The target is a DUF86 domain-containing protein from Rhodocyclaceae. Its binding site is a mostly helical surface, with a hydrophobic patch bordered by charged and polar side chains, and the binder is a nanobody. All structures here are modeled, so every effect on binding is a prediction rather than a measurement.

Target sequence: MSSKDPNVFLAHARDCLVRVQDYAVEGETFFLRDRKTQDAIYRNLEIVGQCIKDAGVDSLRSTHPEVDWRTIADFRNVLAHAYQSVKPEMVWAIIATETPRLLDALNRILDGWKP

Starting nanobody: QVQLQESGGGLVQPGGSLTLSCAASGYIENYLLPGWFRQAPGKENEGVAAIIRSGRGKTYADSVKGRFTISRDNAKDTVYLRMNSLKPEDTAIYYCASLYVDEDGDDAGLYWGQGTQVTVSS

Backbone model:
Amino acid sequence: MSSKDPNVFLAHARDCLVRVQDYAVEGETFFLRDRKTQDAIYRNLEIVGQCIKDAGVDSLRSTHPEVDWRTIADFRNVLAHAYQSVKPEMVWAIIATETPRLLDALNRILDGWKP
Amino acid sequence: QVQLQESGGGLVQPGGSLTLSCAASGYIENYLLPGWFRQAPGKENEGVAAIIRSGRGKTYADSVKGRFTISRDNAKDTVYLRMNSLKPEDTAIYYCASLYVDEDGDDAGLYWGQGTQVTVSS
Repeated sequence: MSSKDPNVFLAHARDCLVRVQDYAVEGETFFLRDRKTQDAIYRNLEIVGQCIKDAGVDSLRSTHPEVDWRTIADFRNVLAHAYQSVKPEMVWAIIATETPRLLDALNRILDGWKP
Repeated sequence: QVQLQESGGGLVQPGGSLTLSCAASGYIENYLLPGWFRQAPGKENEGVAAIIRSGRGKTYADSVKGRFTISRDNAKDTVYLRMNSLKPEDTAIYYCASLYVDEDGDDAGLYWGQGTQVTVSS
């Protein structure tokens, strides 16, 4: 168990989420056909999921239930262990349904926080 | 042991309605993104709808928005696709699919049902 402030992990997750949104700017159709963009997004989503695990899924679920923290953390396991089974449509579904809520929650959690 | 089993396909007239069901074996909470894909003859498999584990997040293909509704019933371990205003281009084999992660997080994968035929024809 890390003895560090969980917000260190959440700040890293936020940085990676901003990259996911930047990479996704060209939209769903482009994402579904462009392997380089897919791989970049997958890598950053894996890091986000790991950061959430390191920050503490159960605590985050308790204090910020508007985000499905467990699904995001579990998706990391899919990316780590079953990468070739991942359909880009499913990744896009997570981007479309969860990343705005997650980014909004991270911004609230980290408001005024200093490393 | 991970099984997804579709039902509810059939023949329907244009403008008609049909509801597909997908029964998930075990605990539906291990299915983190249940959803529906379809494959029409001569076309690639396309995503139709998905619902995140919590039920709060849903996505739909543009071609079905406003006509199809995905939902889940955790007491029955079942995901539904209610299809209204059906068109001939909705004719396809519909597959239930989900990413799955076990309790420990070590067994993860994508699982598919066997498919159910939907035919929209007069």

Numbering runs sequentially along each chain and follows no antibody scheme. In the starting model, the nanobody's Leu32, Leu33 and Leu99 cover the target's Phe75, Val78, Met90 and Ile94, while Arg53 in CDR2 forms a salt bridge with target Asp74. Each mutant is made from and compared with the current lead, initially this design.

The first mutant, S54G with S98A, is predicted to bind about as well as the start. Ser54 in CDR2 rests against target Asp68 and makes a backbone hydrogen bond to it, whereas glycine only grazes it. In CDR3, Ala98 gives up a marginal contact with target Met90. These losses carry no evident net cost, but neither mutation is kept.

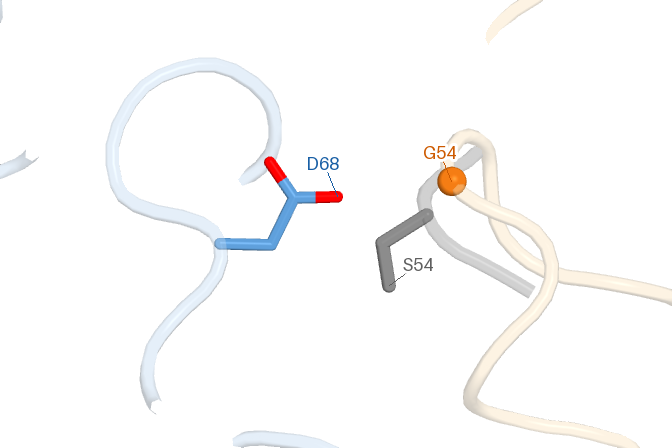
S54G beside target Asp68, with the old side chain in gray, the new in orange and target residues in blue. Each close-up shows one of several predicted models, with close polar atoms joined by dashes; the description keeps to bonds found in a majority of the models.

With K58D and T59A, predicted affinity decreases. Little changes locally in CDR2: position 58 still skims target Thr97, and alanine sits against target Ala93 as threonine does. Framework Asp62 now lies near target Glu28, so repulsion may contribute, but the contacts offer no firm explanation.

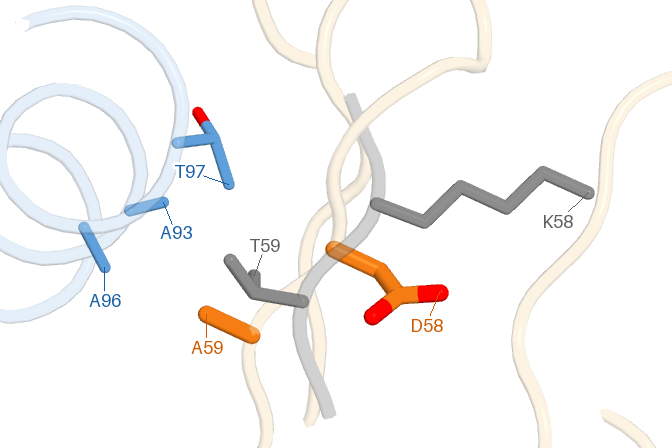
T59A and K58D with target Ala93, Ala96 and Thr97.

The R53L and L99I mutant comes out behind in the prediction. Leu53 has no stable partner, losing arginine's salt bridge to target Asp74 and hydrogen bond to Thr71. In CDR3, Leu99 reaches target Phe75, Val78 and Met90, but isoleucine, which branches closer to the backbone, retains only Val78. The nanobody also shifts, and either loss could account for the result.

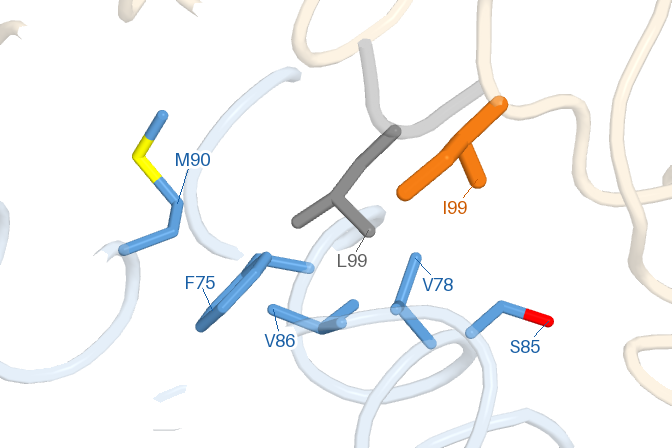
L99I with target Phe75, Val78, Ser85, Val86 and Met90.

Pairing R56E with A108L lowers predicted affinity. Arg56 in CDR2 donates hydrogen bonds to the target backbone at Pro65 and Glu66, which a glutamate side chain cannot do. Leu108 in CDR3 keeps alanine's contact with target Val78 and adds Ala82, but the added hydrophobic contact does not make the pair an improvement.

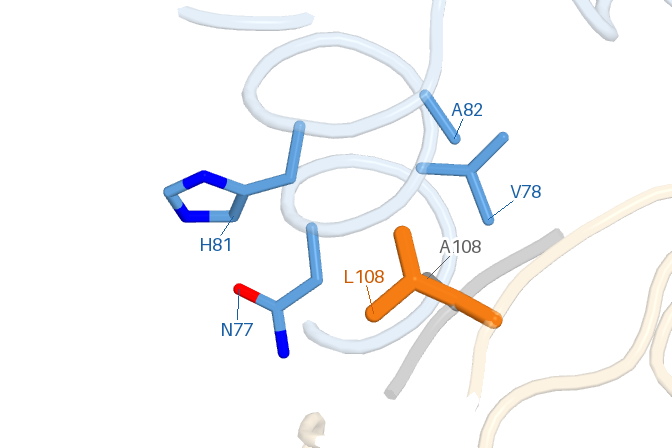
A108L with target Asn77, Val78, His81 and Ala82.

For R56P with L110Q, predicted affinity is essentially unchanged. Proline gives up arginine's hydrogen bonds and leans on target Arg101. In CDR3, Gln110 preserves leucine's packing against target Lys87 and Met90 while hydrogen bonding to the backbone of Ser85 and Lys87. Either the gains offset the loss or the Arg56 bonds matter little. The starting design remains the current lead.

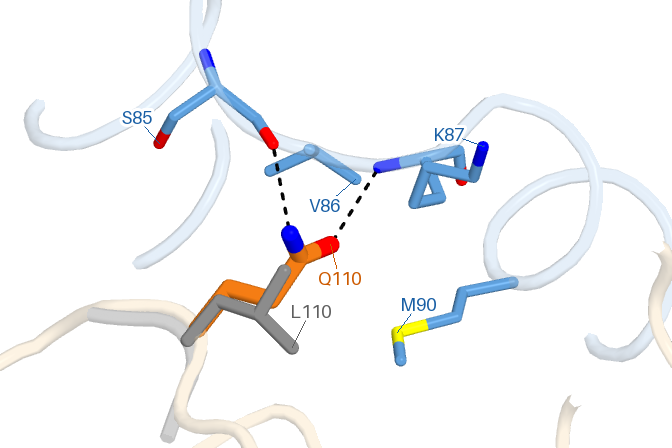
L110Q with target Ser85, Val86, Lys87 and Met90.

The mutant carrying L32I and G109A is predicted to bind better. Ile32 in CDR1 holds leucine's contacts with target Thr71, Asp74 and Phe75 and also reaches Val78, while Ala109 in CDR3 has no lasting target contact. The nanobody repositions, bringing its Ile52 against target Met90 and Ile94. Isoleucine may fit the patch better, or alanine may steady its loop, but the effects cannot be separated. This mutant becomes the current lead.

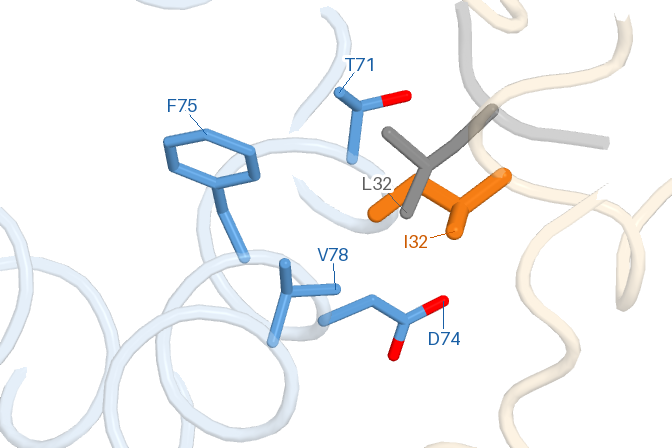
L32I with target Thr71, Asp74, Phe75 and Val78.

Adding I28T and L33I, both in CDR1, increases predicted affinity. Position 28 makes no consistent target contact with either side chain. Position 33 stays on target Met90 but exchanges Val86 for Phe75, whose aromatic ring is a good partner for an aliphatic group. That exchange is a plausible source of the gain, although Thr28 could act indirectly. Both mutations are carried forward.

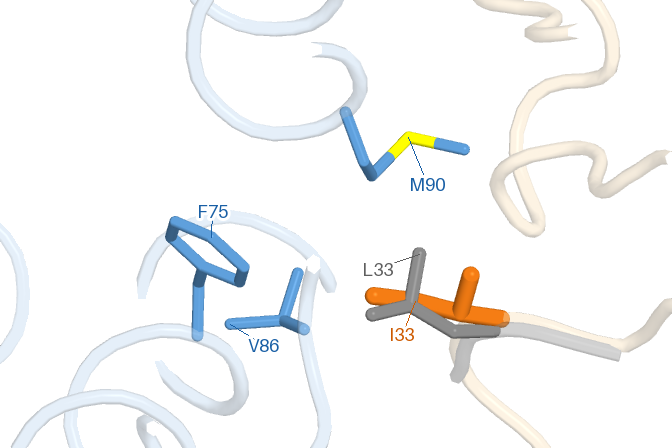
L33I with target Phe75, Val86 and Met90.

With T59E and A108Y, the nanobody is predicted to bind far worse. In the current lead, Thr59 lies against target Glu89 and Met90, and Ala108 against target Asn77 and Val78. The mutant cannot be placed reliably on the target, so its contacts are unknown. A glutamate might be repelled by Glu89, and a tyrosine might be too bulky for alanine's space.

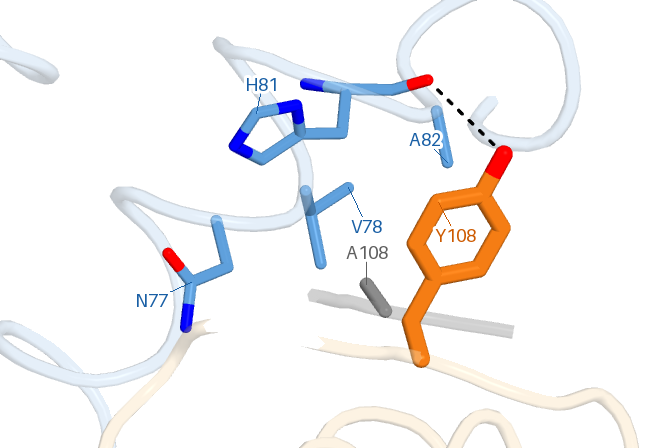
A108Y with target Asn77, Val78, His81 and Ala82.

Combining S54N and D107P gives much lower predicted affinity. Asn54 keeps serine's hydrogen bond to target Glu98 but no longer rests on Asp68. In CDR3, the backbone hydrogen bond from Asp107 to target Asn77 gives way to proline packing against target His81. Proline restricts the backbone and has no amide hydrogen, so it may distort the loop. The nanobody's Ile32 and Ile52 also leave target Thr71.

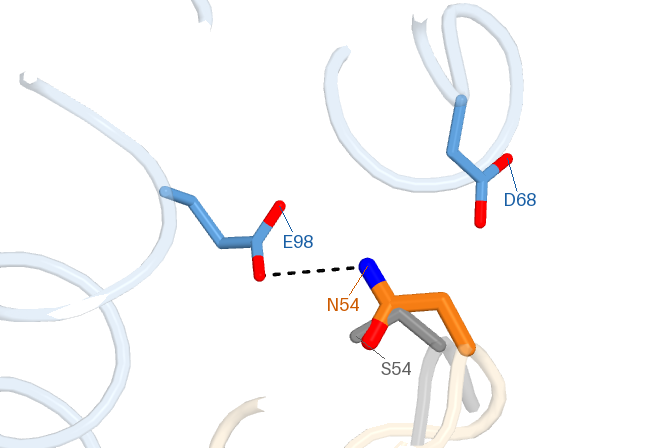
S54N with target Asp68 and Glu98.

A50L with D106G comes out level with the current lead in the prediction. Ala50 in CDR2 hardly reaches target Met90, whereas leucine lies against Glu89, Met90 and Ala93 as the nanobody settles differently. In CDR3, Gly106 keeps a backbone hydrogen bond to target His81 but loses aspartate's side-chain bond to it and the salt bridge to target Arg76. New packing and lost polar contacts may cancel out, and the mutant is not adopted.

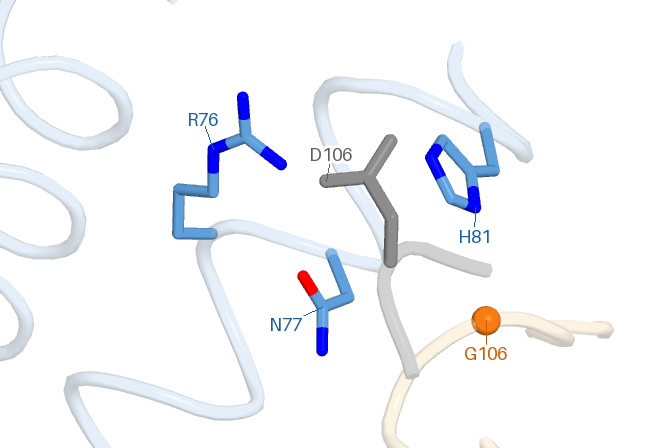
D106G with target Arg76, Asn77 and His81.

When A50L is paired with S54N, predicted affinity is higher. Leu50 again covers target Glu89, Met90 and Ala93, and Asn54 hydrogen bonds to both Asp68 and Glu98 of the target, where serine bonds only to Glu98. The nanobody moves so that Ile33 gains target Ile94 and framework Phe37 gains target Lys87 and Glu89, while Ile32 loses target Thr71 and Val78. Both mutations join the current lead. In hindsight, D107P and D106G may have held back the previous two mutants, though Leu50 and Asn54 could also depend on each other.

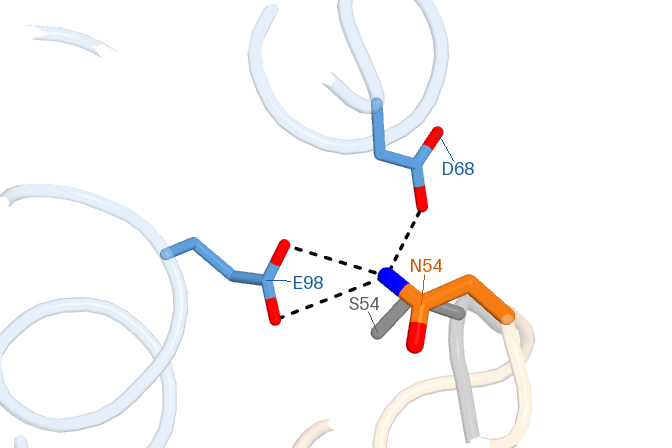
S54N, here paired with A50L, beside target Asp68 and Glu98.

The I33T and A97G mutant falls far behind in the prediction. Ile33 spans target Phe75, Met90 and Ile94, but the smaller, more polar threonine holds only Met90. Nanobody position 97 just brushes that methionine before and after. Poorer coverage of the hydrophobic patch is the likely cause, although glycine could also loosen the base of CDR3.

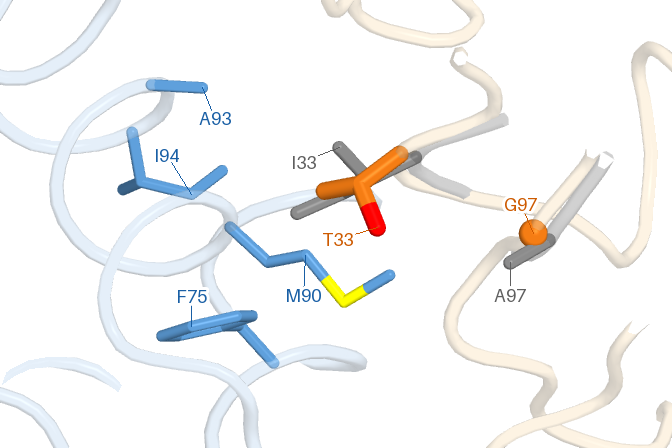
I33T and A97G with target Phe75, Met90, Ala93 and Ile94.

With L50R and K58R, predicted affinity decreases sharply. Arg50 trades leucine's packing for a hydrogen bond to the backbone of target Ser85, and Arg58 loses lysine's faint contact with target Thr97. The binding geometry changes, taking Ile33 off target Ile94 and Phe37 off target Lys87 and Glu89. A charged group seems poorly suited to the surface around target Met90, even with Glu89 nearby.

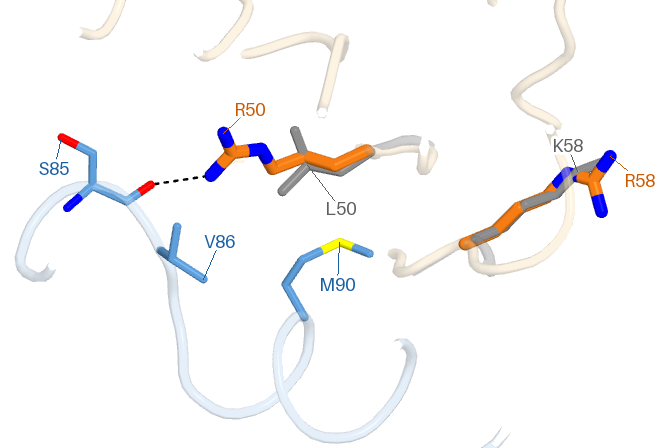
L50R and K58R with target Ser85, Val86 and Met90, the previous nanobody superimposed on the new pose.

Together, R56K and G57T are predicted to bind much worse. Lys56 only skims target Glu66 and Arg101. Thr57 packs against target Thr97 and Glu98, which glycine scarcely meets, and hydrogen bonds to Glu98 and Arg101. Elsewhere, however, Ile33 loses target Met90, and framework Phe37 and Gly47 lose their contacts with target Glu89. New bonds at the rim may come at the expense of the central fit.

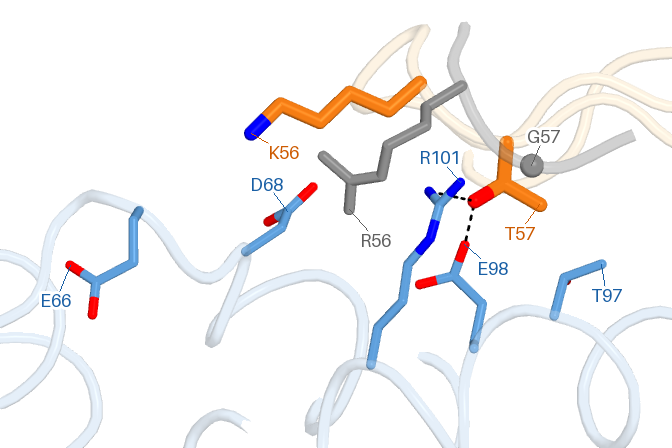
G57T and R56K with target Glu66, Asp68, Thr97, Glu98 and Arg101.

For R56V with T59G, predicted affinity is far lower. Valine removes a positive charge close to target Arg101, which should help in principle, but glycine lacks the side chain that Thr59 sets against target Ala93. The nanobody shifts, with Ile32 leaving target Phe75 and Ile33 leaving target Met90 and Ile94. This lost packing probably outweighs any relief from repulsion.

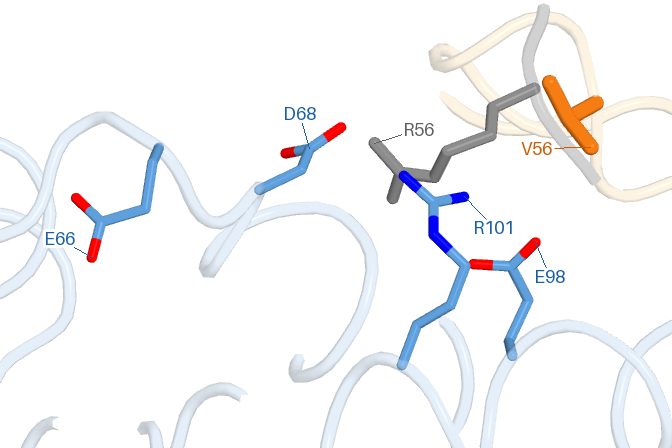
R56V with target Glu66, Asp68, Glu98 and Arg101.

The G57K and A109H mutant comes out far behind in the prediction. In the current lead, Gly57 lightly touches target Thr97 and Glu98, and Ala109 does the same at target Ala82. No trustworthy model of the mutant complex emerges, so crowding by the larger side chains is only a possible explanation.

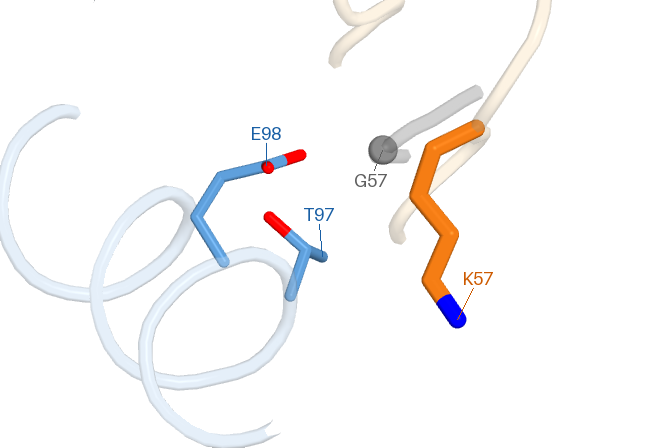
G57K with target Thr97 and Glu98.

The best design overall is the lead carrying I28T, L32I, L33I, A50L, S54N and G109A. It is predicted to bind far better than the start, and its interface is modeled with confidence.

Final nanobody: QVQLQESGGGLVQPGGSLTLSCAASGYTENYIIPGWFRQAPGKENEGVALIIRNGRGKTYADSVKGRFTISRDNAKDTVYLRMNSLKPEDTAIYYCASLYVDEDGDDAALYWGQGTQVTVSS

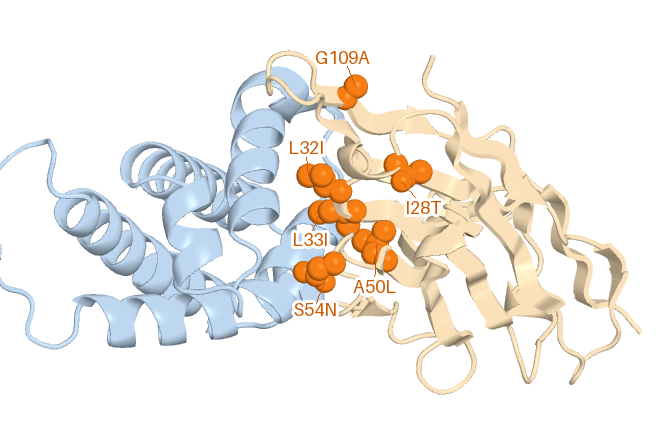
The final complex, with the target in pale blue, the nanobody in pale orange and side chains that differ from the start as orange spheres.

The predictions favor aliphatic coverage of the target's hydrophobic center: Ile32 and Ile33 on target Phe75, Ile33 also on Met90 and Ile94, Leu50 on Met90 and Ala93, and Leu99 across Phe75, Val78, Val86 and Met90. The nanobody's Phe37, Leu110 and Trp112 extend this packing to target Lys87. At the acidic edge, the models favor hydrogen bond donors, with Arg53 facing target Asp74 and Asn54 bridging target Asp68 and Glu98.

They also favor keeping the nanobody's Thr59 and its small residues at 57, 108 and 109. Changes to avoid include a small polar side chain at 33, arginine at 50, loss of Arg53 and proline at 107. Since the mutations all come in pairs, each of these preferences is an inference. Overall, extra contacts at the rim do not raise predicted affinity when packing around target Phe75 and Met90 is lost.